A minibinder against a YbaB/EbfC family protein

The binder covers a surface formed by the exposed edge of a β-strand and the helices beside it. The strand offers backbone hydrogen bonds, while the neighbouring surface mixes hydrophobic and charged side chains. The target is a YbaB/EbfC family nucleoid-associated protein from Pseudonocardia, and the binder has 65 residues. Every structure and outcome here is a model's prediction, and none is a laboratory measurement.

Target sequence: MDGTEWLRDYQQRVAHIGQRAKQAQDALAGLTATASSASGVVTVTVNAAGALTRISFTEQSEELSRPRLAEAVLEASRKAHAEVARRSADALRPVVGGTATERYLTGQLPREPAAGSAEWEQQVRR

Starting binder: PSKLDRFERAFREAFRRALRAAGLPGATIRVTREGGDLTIEVDDADASNPAFREALRVALESLND

Co-folded model of the target and the binder:
């Protein structure tokens, strides 16, 4: 098989992946997730691209120092990002099938889902 | 002024500076105050940029003295 034939076959496989990616984007349109800090004084909304679009602070947040407010925003953001990733995986499951869906979406999740998230959260709290 | 008012002011200044440094000088931040709650909203297009999240983190950390 010469290099030209190999390249054309690879390009055709890439084109099929592109069609699936478009279907995935359509399934994710409008998905958001909202999460709060542990204390409940900060709430964050994240879209399917993982972008933070809204931050809300309750009146009780005035009792927090600036470092605590910053930690609360980051905590809520991480929770919302994890939740939107889970909702995105669920939304894509009917589009792309079972095992393929999990491998594709796992590439967008933390390398060590539960352990990595807990370790990182502990480092931020300290 | 309340601690939240001071935070809002300091955050706006720090975030605008961080956005400029990240190459997003035109990003829009809307801030509203209702019933004691403070809400900050960002246009979806700006919020979708990965540099935006990093600018937010930098701005928040700059306030930690």
């Amino acid at each position: 098989m010469d290099g030209t034939e190999w390249l054309r076959d690879y390009q055709q496989r890439v084109a099929h992946i592109g069609q699936r990616a478009k279907q995935a984007q359509d399934a994710l349109a409008g998905l958001t997730a909202t999460a709060s800090s542990a204390s409940g004084v900060v709430t964050v909304t994240v879209n399917a691209a993982g972008a933070l679009t809204r931050i809300s602070f309750t009146e009780q947040s005035e009792e927090l120092s600036r470092p605590r407010l910053a930690e609360a925003v980051l905590e809520a953001s991480r929770k919302a990002h994890a939740e939107v990733a889970r909702r995105s995986a669920d939304a894509l499951r009917p589009v792309v099938g079972g095992t393929a869906t999990e491998r594709y979406l796992t590439g967008q999740l933390p390398r060590e889902p539960a352990a990595g998230s807990a370790e990182w959260e502990q480092q931020v709290r300290r | 002024p309340s601690k939240l008012d001071r935070f809002e002011r300091a955050f706006r200044e720090a975030f605008r500076r961080a956005l400029r440094a990240a190459g997003l000088p035109g990003a829009t931040i809307r801030v509203t105050r209702e019933g004691g709650d403070l809400t900050i909203e960002v246009d979806d297009a700006d919020a979708s940029n990965p540099a935006f999240r990093e600018a937010l983190r930098v701005a928040l950390e700059s306030l930690n003295d």

At the start, the binder's second strand pairs with the target's strand through backbone hydrogen bonds: Leu38 to Phe57, Ile40 to Ile55 and Val42 to Thr53. The binder's first and third helices lie against the surrounding surface. Each trial mutates the best design so far, initially this one, and is compared with it.

The first trial, Ile40Leu/Leu56Phe, leaves predicted affinity about the same. Leu40 keeps the backbone bond to the target's Ile55, and in the third helix the larger Phe56 reaches the target's Ile55 as well as Leu52. Elsewhere some contacts form and others go, including the salt bridge from binder Arg33 to target Glu62. Neither mutation is kept.

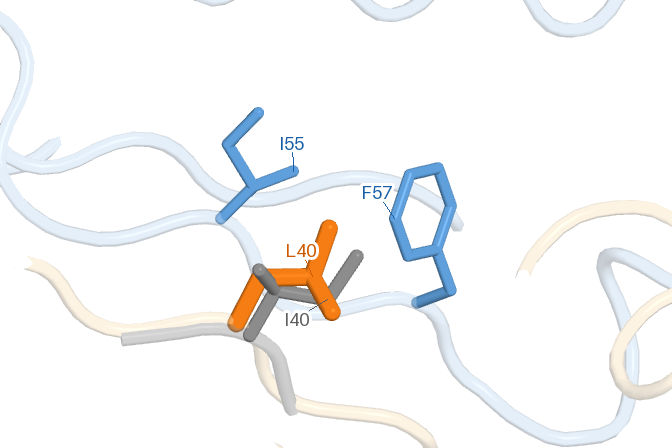
Ile40Leu beside the target's Ile55 and Phe57, with the old side chain gray, the new one orange and target residues blue. Throughout, dashed lines are the polar contacts of just the one model drawn; the description keeps to bonds found in a majority of the models.

Ser2Asn/Ala47Val comes out behind in the prediction. Near the binder's N-terminus, Asn2 only grazes the target's Glu62, as serine did. In the second helix, Val47 rests on the target's Ala51, where alanine brushed Ala51, Leu52 and Thr53. These small differences do not explain the decline.

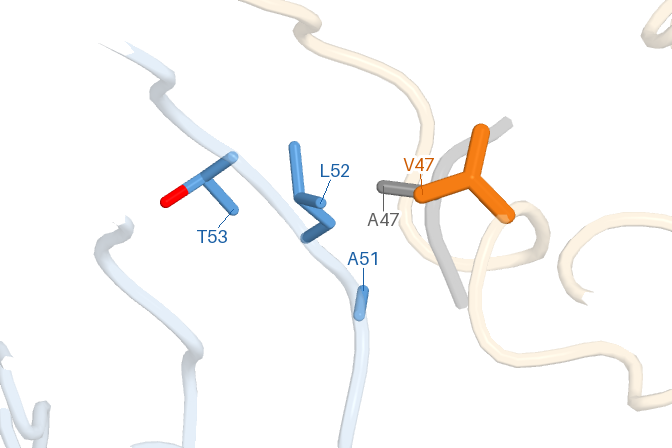
Ala47Val with the target's Ala51, Leu52 and Thr53.

With Val31Ile, the modelled interface is essentially unchanged. Neither residue at this first-strand position makes steady contact with the target, so the extra methyl group probably has little to act on. Valine stays.

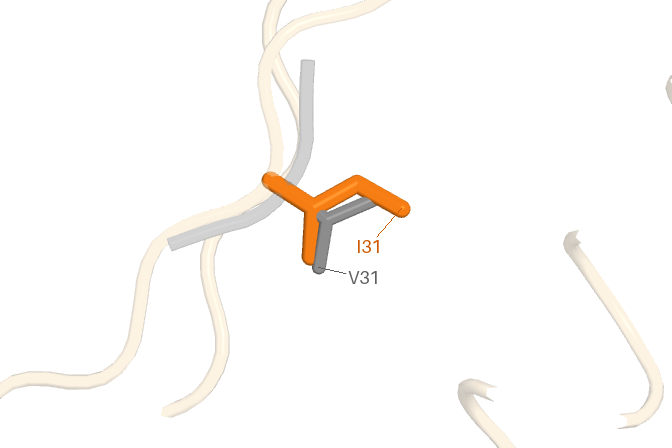
Val31Ile, with no target residue close enough to be drawn.

Arg33Leu makes the design less likely to bind, by the model. Arginine reaches from the first strand to pair with the target's Glu62, which leucine cannot do, and the binder can no longer be placed reliably. The first trial lost that salt bridge at no clear cost, however, so its loss is probably only part of the reason.

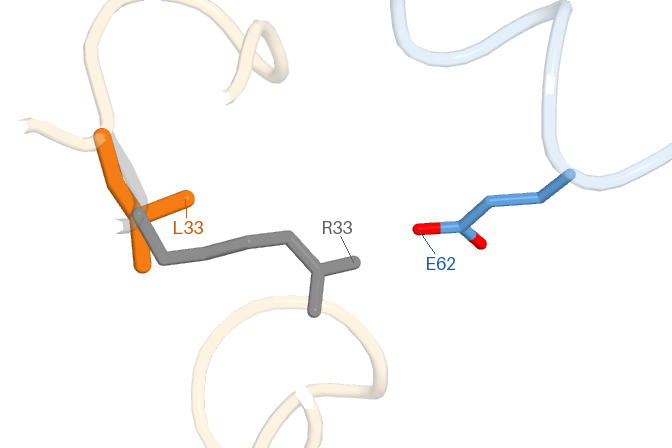
Arg33Leu and the target's Glu62.

Predicted affinity also falls with Arg33Ile, and the binding arrangement is again uncertain. Isoleucine generally suits strands but offers nothing to the target's acidic Glu62. Together, the two substitutions suggest that this position prefers a long, charged side chain to a hydrophobic one.

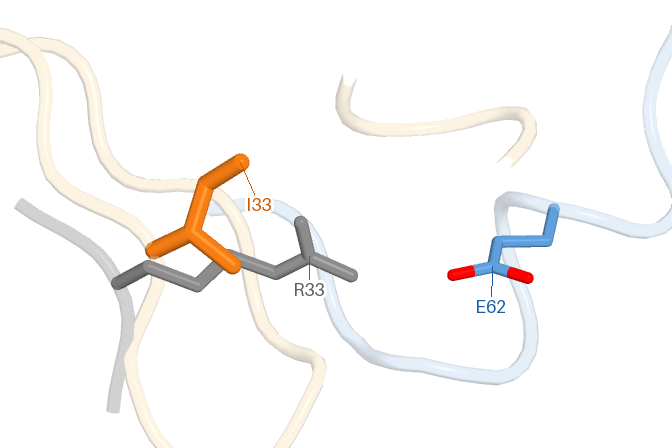
Arg33Ile laid onto the earlier design's pose, with the target's Glu62.

Val42Pro comes out level in the prediction. Proline has no amide hydrogen to donate, and the backbone bond to the target's Thr53 gives way to packing against that residue. Packing may compensate at this end of the paired strand, but the mutation is not adopted.

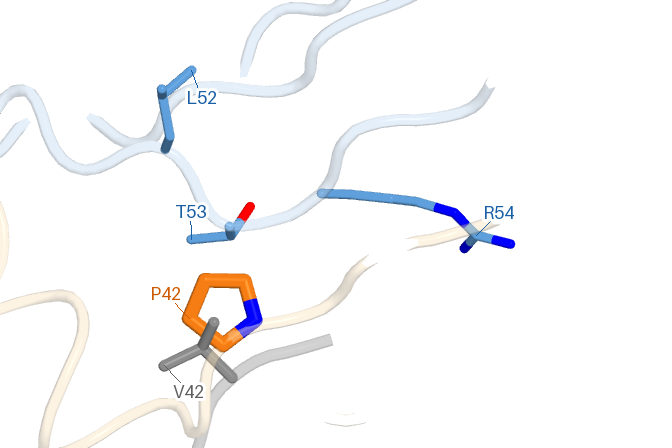
Val42Pro with the target's Leu52, Thr53 and Arg54, the old binder laid onto the new pose.

The modelled interface deteriorates with Leu38Gln. Glutamine preserves the backbone bond to the target's Phe57 but loses leucine's packing against it, and the binder's Arg33 salt bridge also goes. A polar amide is probably a poor partner for that aromatic ring, even with the strands still paired.

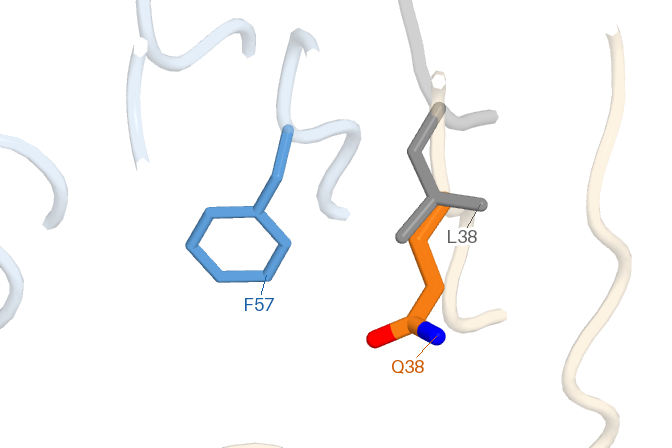
Leu38Gln beside the target's Phe57.

Glu41Pro/Asn64Pro is about as likely to bind as the best design so far, by the model. In the second strand, Glu41 lay against the target's Arg54 and formed a salt bridge with it, whereas Pro41 merely brushes Thr53. At the end of the third helix, Pro64 gives up asparagine's faint contact with the target's Pro67 and Ala70. The binder shifts and finds other packing, which may offset the losses. Both prolines are set aside.

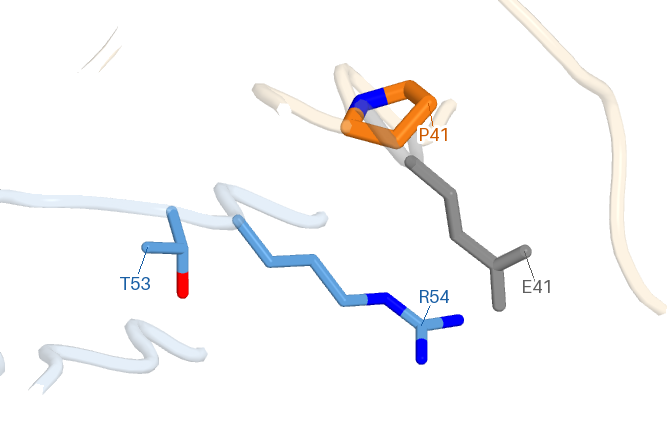
Glu41Pro with the target's Thr53 and Arg54.

Arg33Tyr/Asp37Glu falls behind in the prediction. Arg33 paired with the target's Glu62, and Asp37, in the second strand, hydrogen-bonded to the backbone of the target's Glu59. The variant has no dependable placement. The result fits the earlier substitutions of Arg33, although the longer acid at 37 could also contribute.

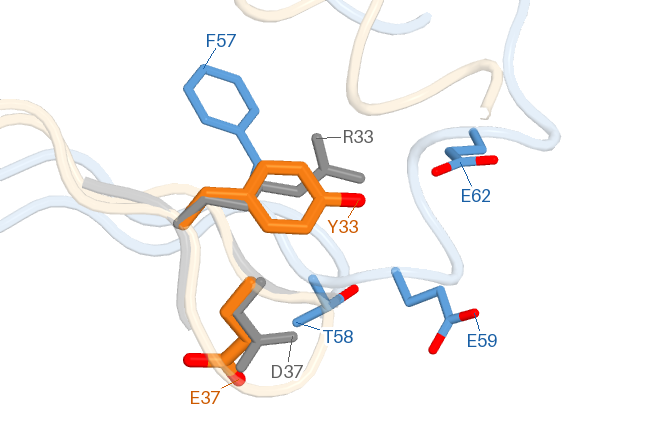
Arg33Tyr/Asp37Glu with the target's Phe57, Thr58, Glu59 and Glu62.

Predicted affinity holds steady with Asp37Asn/Arg57Trp. Asn37 loses the hydrogen bond to the target's Glu59 and only skims that region. In the binder's third helix, Trp57 settles against the target's Trp120, where arginine had no stable contact. The changes may cancel or may each matter little, and neither is retained.

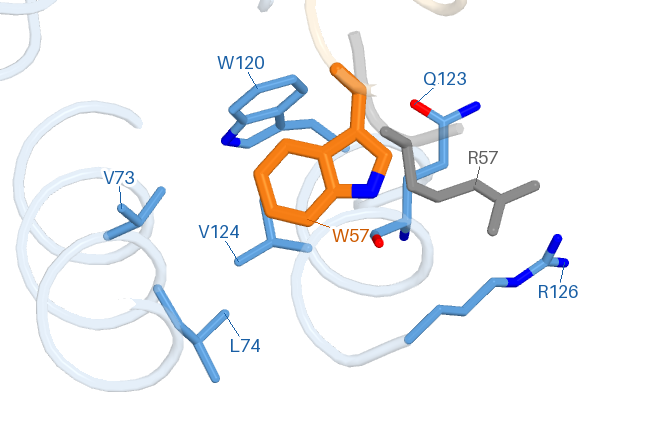
Arg57Trp with target residues including Val73, Leu74 and Trp120.

By the model, Leu4Thr is less likely to bind. Leucine extends from the first helix onto the target's Phe57 and Glu62, and with threonine the binder's position becomes uncertain. A shorter, more polar residue probably covers this patch poorly, and threonine is also less favourable in a helix.

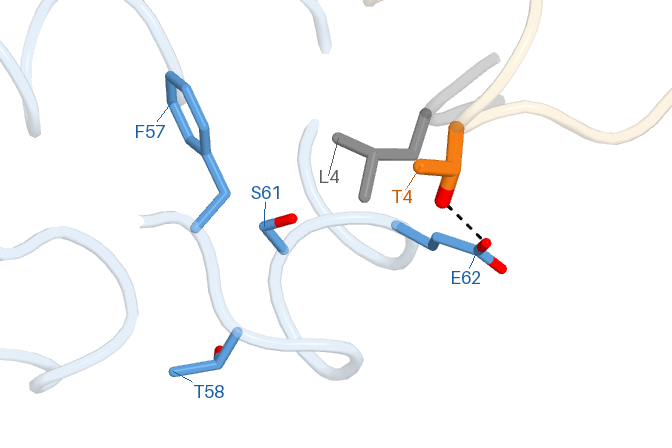
Leu4Thr with the target's Phe57, Thr58, Ser61 and Glu62.

Gly36Ser/Leu38Ala lowers predicted affinity. Gly36, in the loop before the second strand, lay lightly against the target's Phe57, Thr58 and Glu59, while Leu38 pressed on Phe57. No reliable arrangement emerges for the variant. Alanine may be too small to reach the ring, or the turn may need glycine's flexibility, and this trial cannot separate the two.

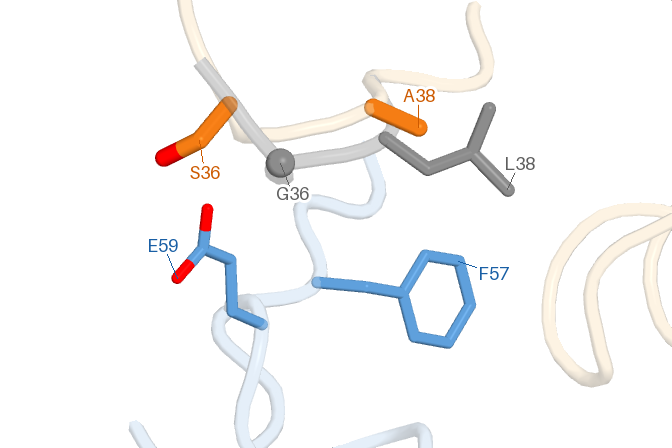
Gly36Ser/Leu38Ala with the target's Phe57 and Glu59.

Ile40Leu/Ala47Trp comes out even in the prediction. Leu40 keeps the backbone bond to the target's Ile55 and adds packing on Phe57. Trp47 spreads over the target's Ala49 and Ala51, well beyond alanine's light touch, while the binder's Arg33 salt bridge disappears. The added hydrophobic contact brings no net gain, and the pair is dropped.

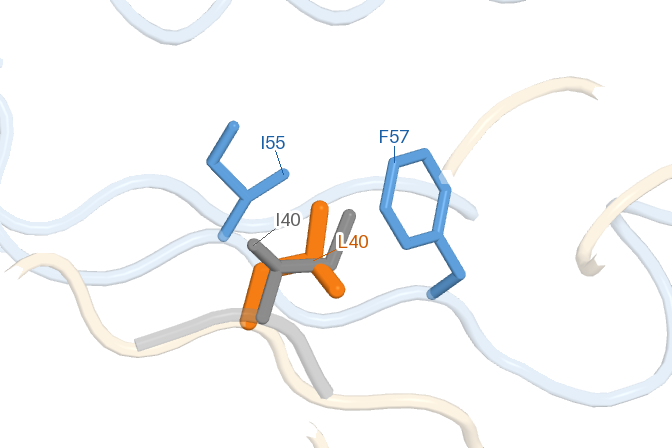
Ile40Leu with the target's Ile55 and Phe57.

With Asp37Tyr/Glu41Gln, the modelled interface deteriorates. Both acids of the second strand are replaced, one having bonded to the backbone of the target's Glu59 and the other to Arg54, and the binder has no trustworthy placement. Each contact was lost in an earlier trial without clear harm, so the cause may be their joint loss or the bulk of tyrosine.

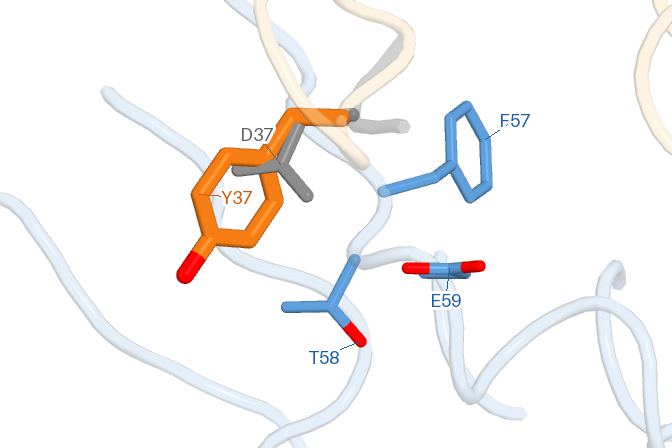
Asp37Tyr laid onto the earlier design's pose, with the target's Phe57, Thr58 and Glu59.

Leu60Pro/Asn64Thr comes out ahead in the prediction. In the third helix, position 60 leaves the target's Val73 and Leu74 for Trp120, and Thr64 grazes the target's Arg66 instead of Pro67 and Ala70. The binder shifts, losing the salt bridges of Arg33 and Glu41, while its Lys3 gains hydrogen bonds to the backbone of the target's Glu62 and Leu64. This trial alone cannot assign the gain to either mutation. Both are carried forward in what is now the best design so far.

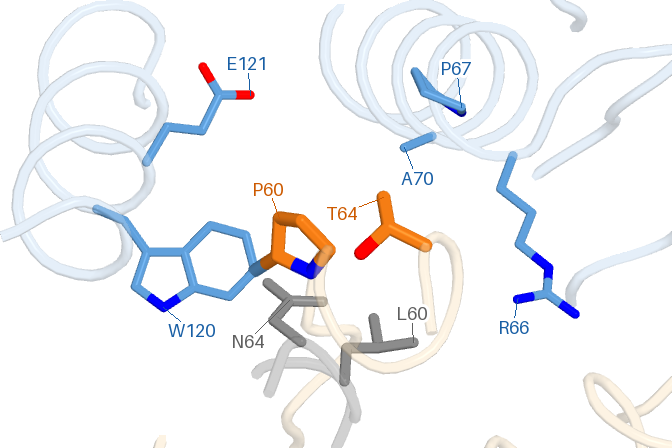
Leu60Pro/Asn64Thr with the target's Arg66, Pro67, Ala70, Trp120 and Glu121, the old binder laid onto the new pose.

Predicted affinity falls sharply with Val42Gly. In the best design so far, valine both bonds to the backbone of the target's Thr53 and packs against it, whereas glycine makes no lasting contact. The binder moves, and its N-terminal residues lose their hydrogen bonds to the target's Glu62. Since proline was tolerated earlier, this position probably needs a side chain that packs and restrains the backbone.

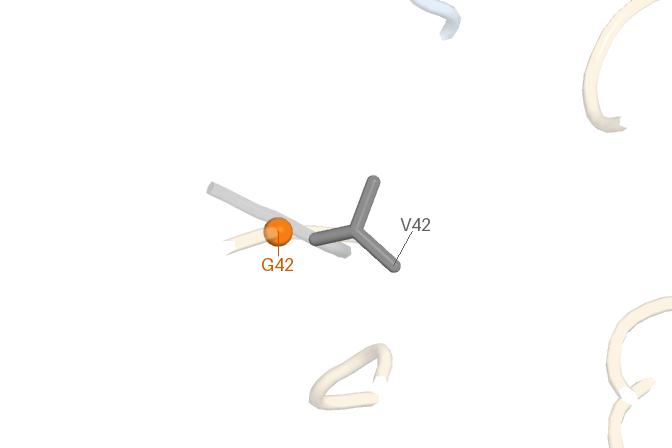
Val42Gly with the old binder laid onto the new pose and no target residue near enough to be drawn.

Leu38Tyr/Ala47Ser is much less likely to bind, by the model. Tyr38 retains both the backbone bond and the packing with the target's Phe57, and Ser47, like alanine, makes only slight contact around the target's Ala51. The binder shifts, though, and its Lys3 and Asp37 lose hydrogen bonds to the target's backbone. Tyrosine may be too bulky here, but serine's share is unknown.

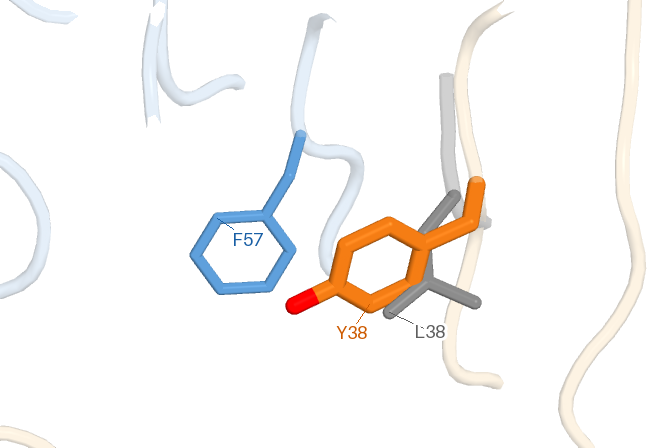
Leu38Tyr against the target's Phe57.

Thr64Asp comes out behind in the prediction. Threonine's light contact with the target's Arg66 becomes an equally light one with Arg126. Despite some new contacts elsewhere, the binder's Phe7, Val42 and Leu56 lose their packing on the target's Phe57, Thr53 and Leu52. The cost seems to lie in how the whole binder sits, since the local contacts explain little.

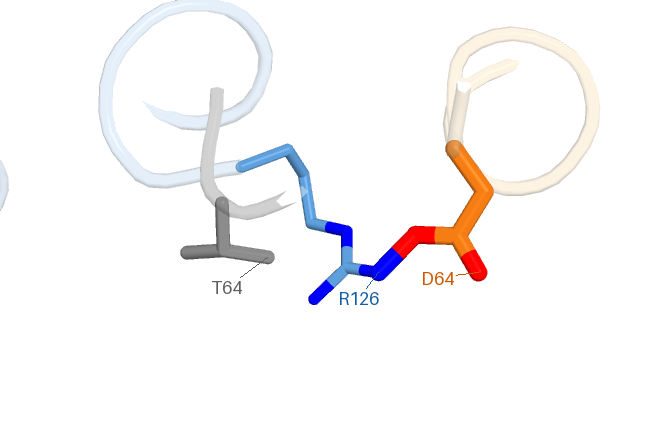
Thr64Asp with the target's Arg126, the old binder laid onto the new pose.

The modelled interface improves with Pro60Leu. Position 60 leaves the target's Trp120 and returns to Val73 and Leu74. As the binder shifts, its Leu4 gains packing on the target's Leu69, and its Phe7 on Arg66 and Ala70. Leucine probably suits both the hydrophobic patch and the binder's helix better than proline does, and it is kept.

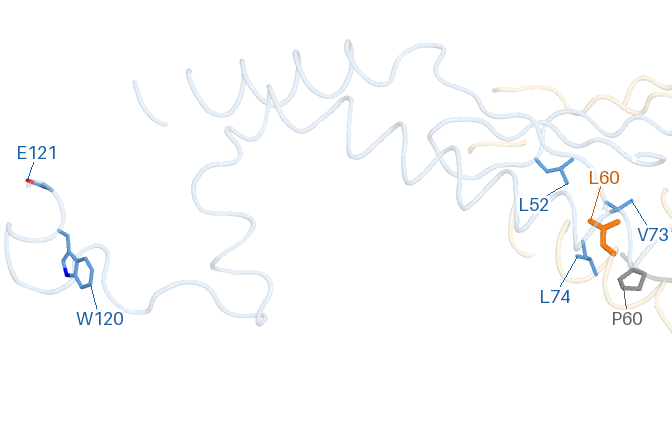
Pro60Leu with the target's Leu52, Val73, Leu74, Trp120 and Glu121.

This last variant is the best design overall, and it comes out far ahead of the start in the prediction, with a confidently modelled interface. With Leu60 restored, the only difference is Asn64Thr, which therefore earns the credit. Thr64 now packs on the target's Ala70 and Glu71, perhaps helped by its methyl group, and the binder's Leu63 and Asp65 form backbone hydrogen bonds to the target's Arg66.

Final binder: PSKLDRFERAFREAFRRALRAAGLPGATIRVTREGGDLTIEVDDADASNPAFREALRVALESLTD

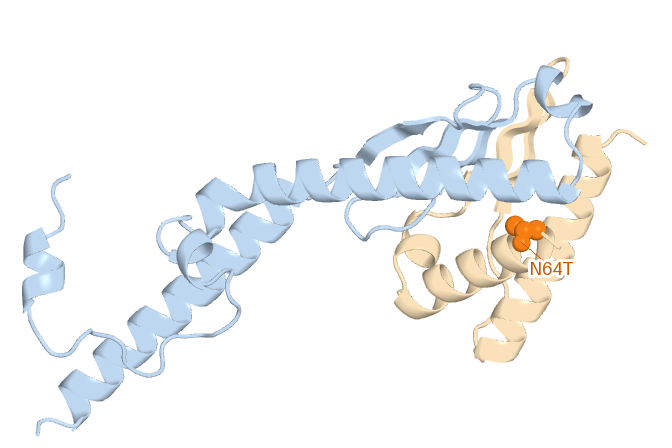
The final complex, with the target pale blue, the binder pale orange and the Asn64Thr side chain as orange spheres.

For this target, the predictions favor a binder strand paired along Thr53, Ile55 and Phe57, with hydrophobic side chains around it. Leucines at binder positions 4 and 38 cover the target's Phe57, joined by the binder's Phe7. Position 40 appears to accept isoleucine or leucine, and position 42 needs a side chain able to rest on the target's Thr53. In the third helix, the predictions favor leucine at 60 against the target's Val73 and Leu74, and threonine at 64 over asparagine or aspartate. Arginine is preferred at 33, near the target's Glu62, although its salt bridge comes and goes.

The predictions argue against threonine at 4, glutamine at 38, glycine at 42 and aliphatic replacements at 33. Alanine and tyrosine at 38 are also suspect, though each was tried only alongside another mutation. Larger aromatic residues at 47, 56 and 57 add contact without a predicted gain in the combinations tried.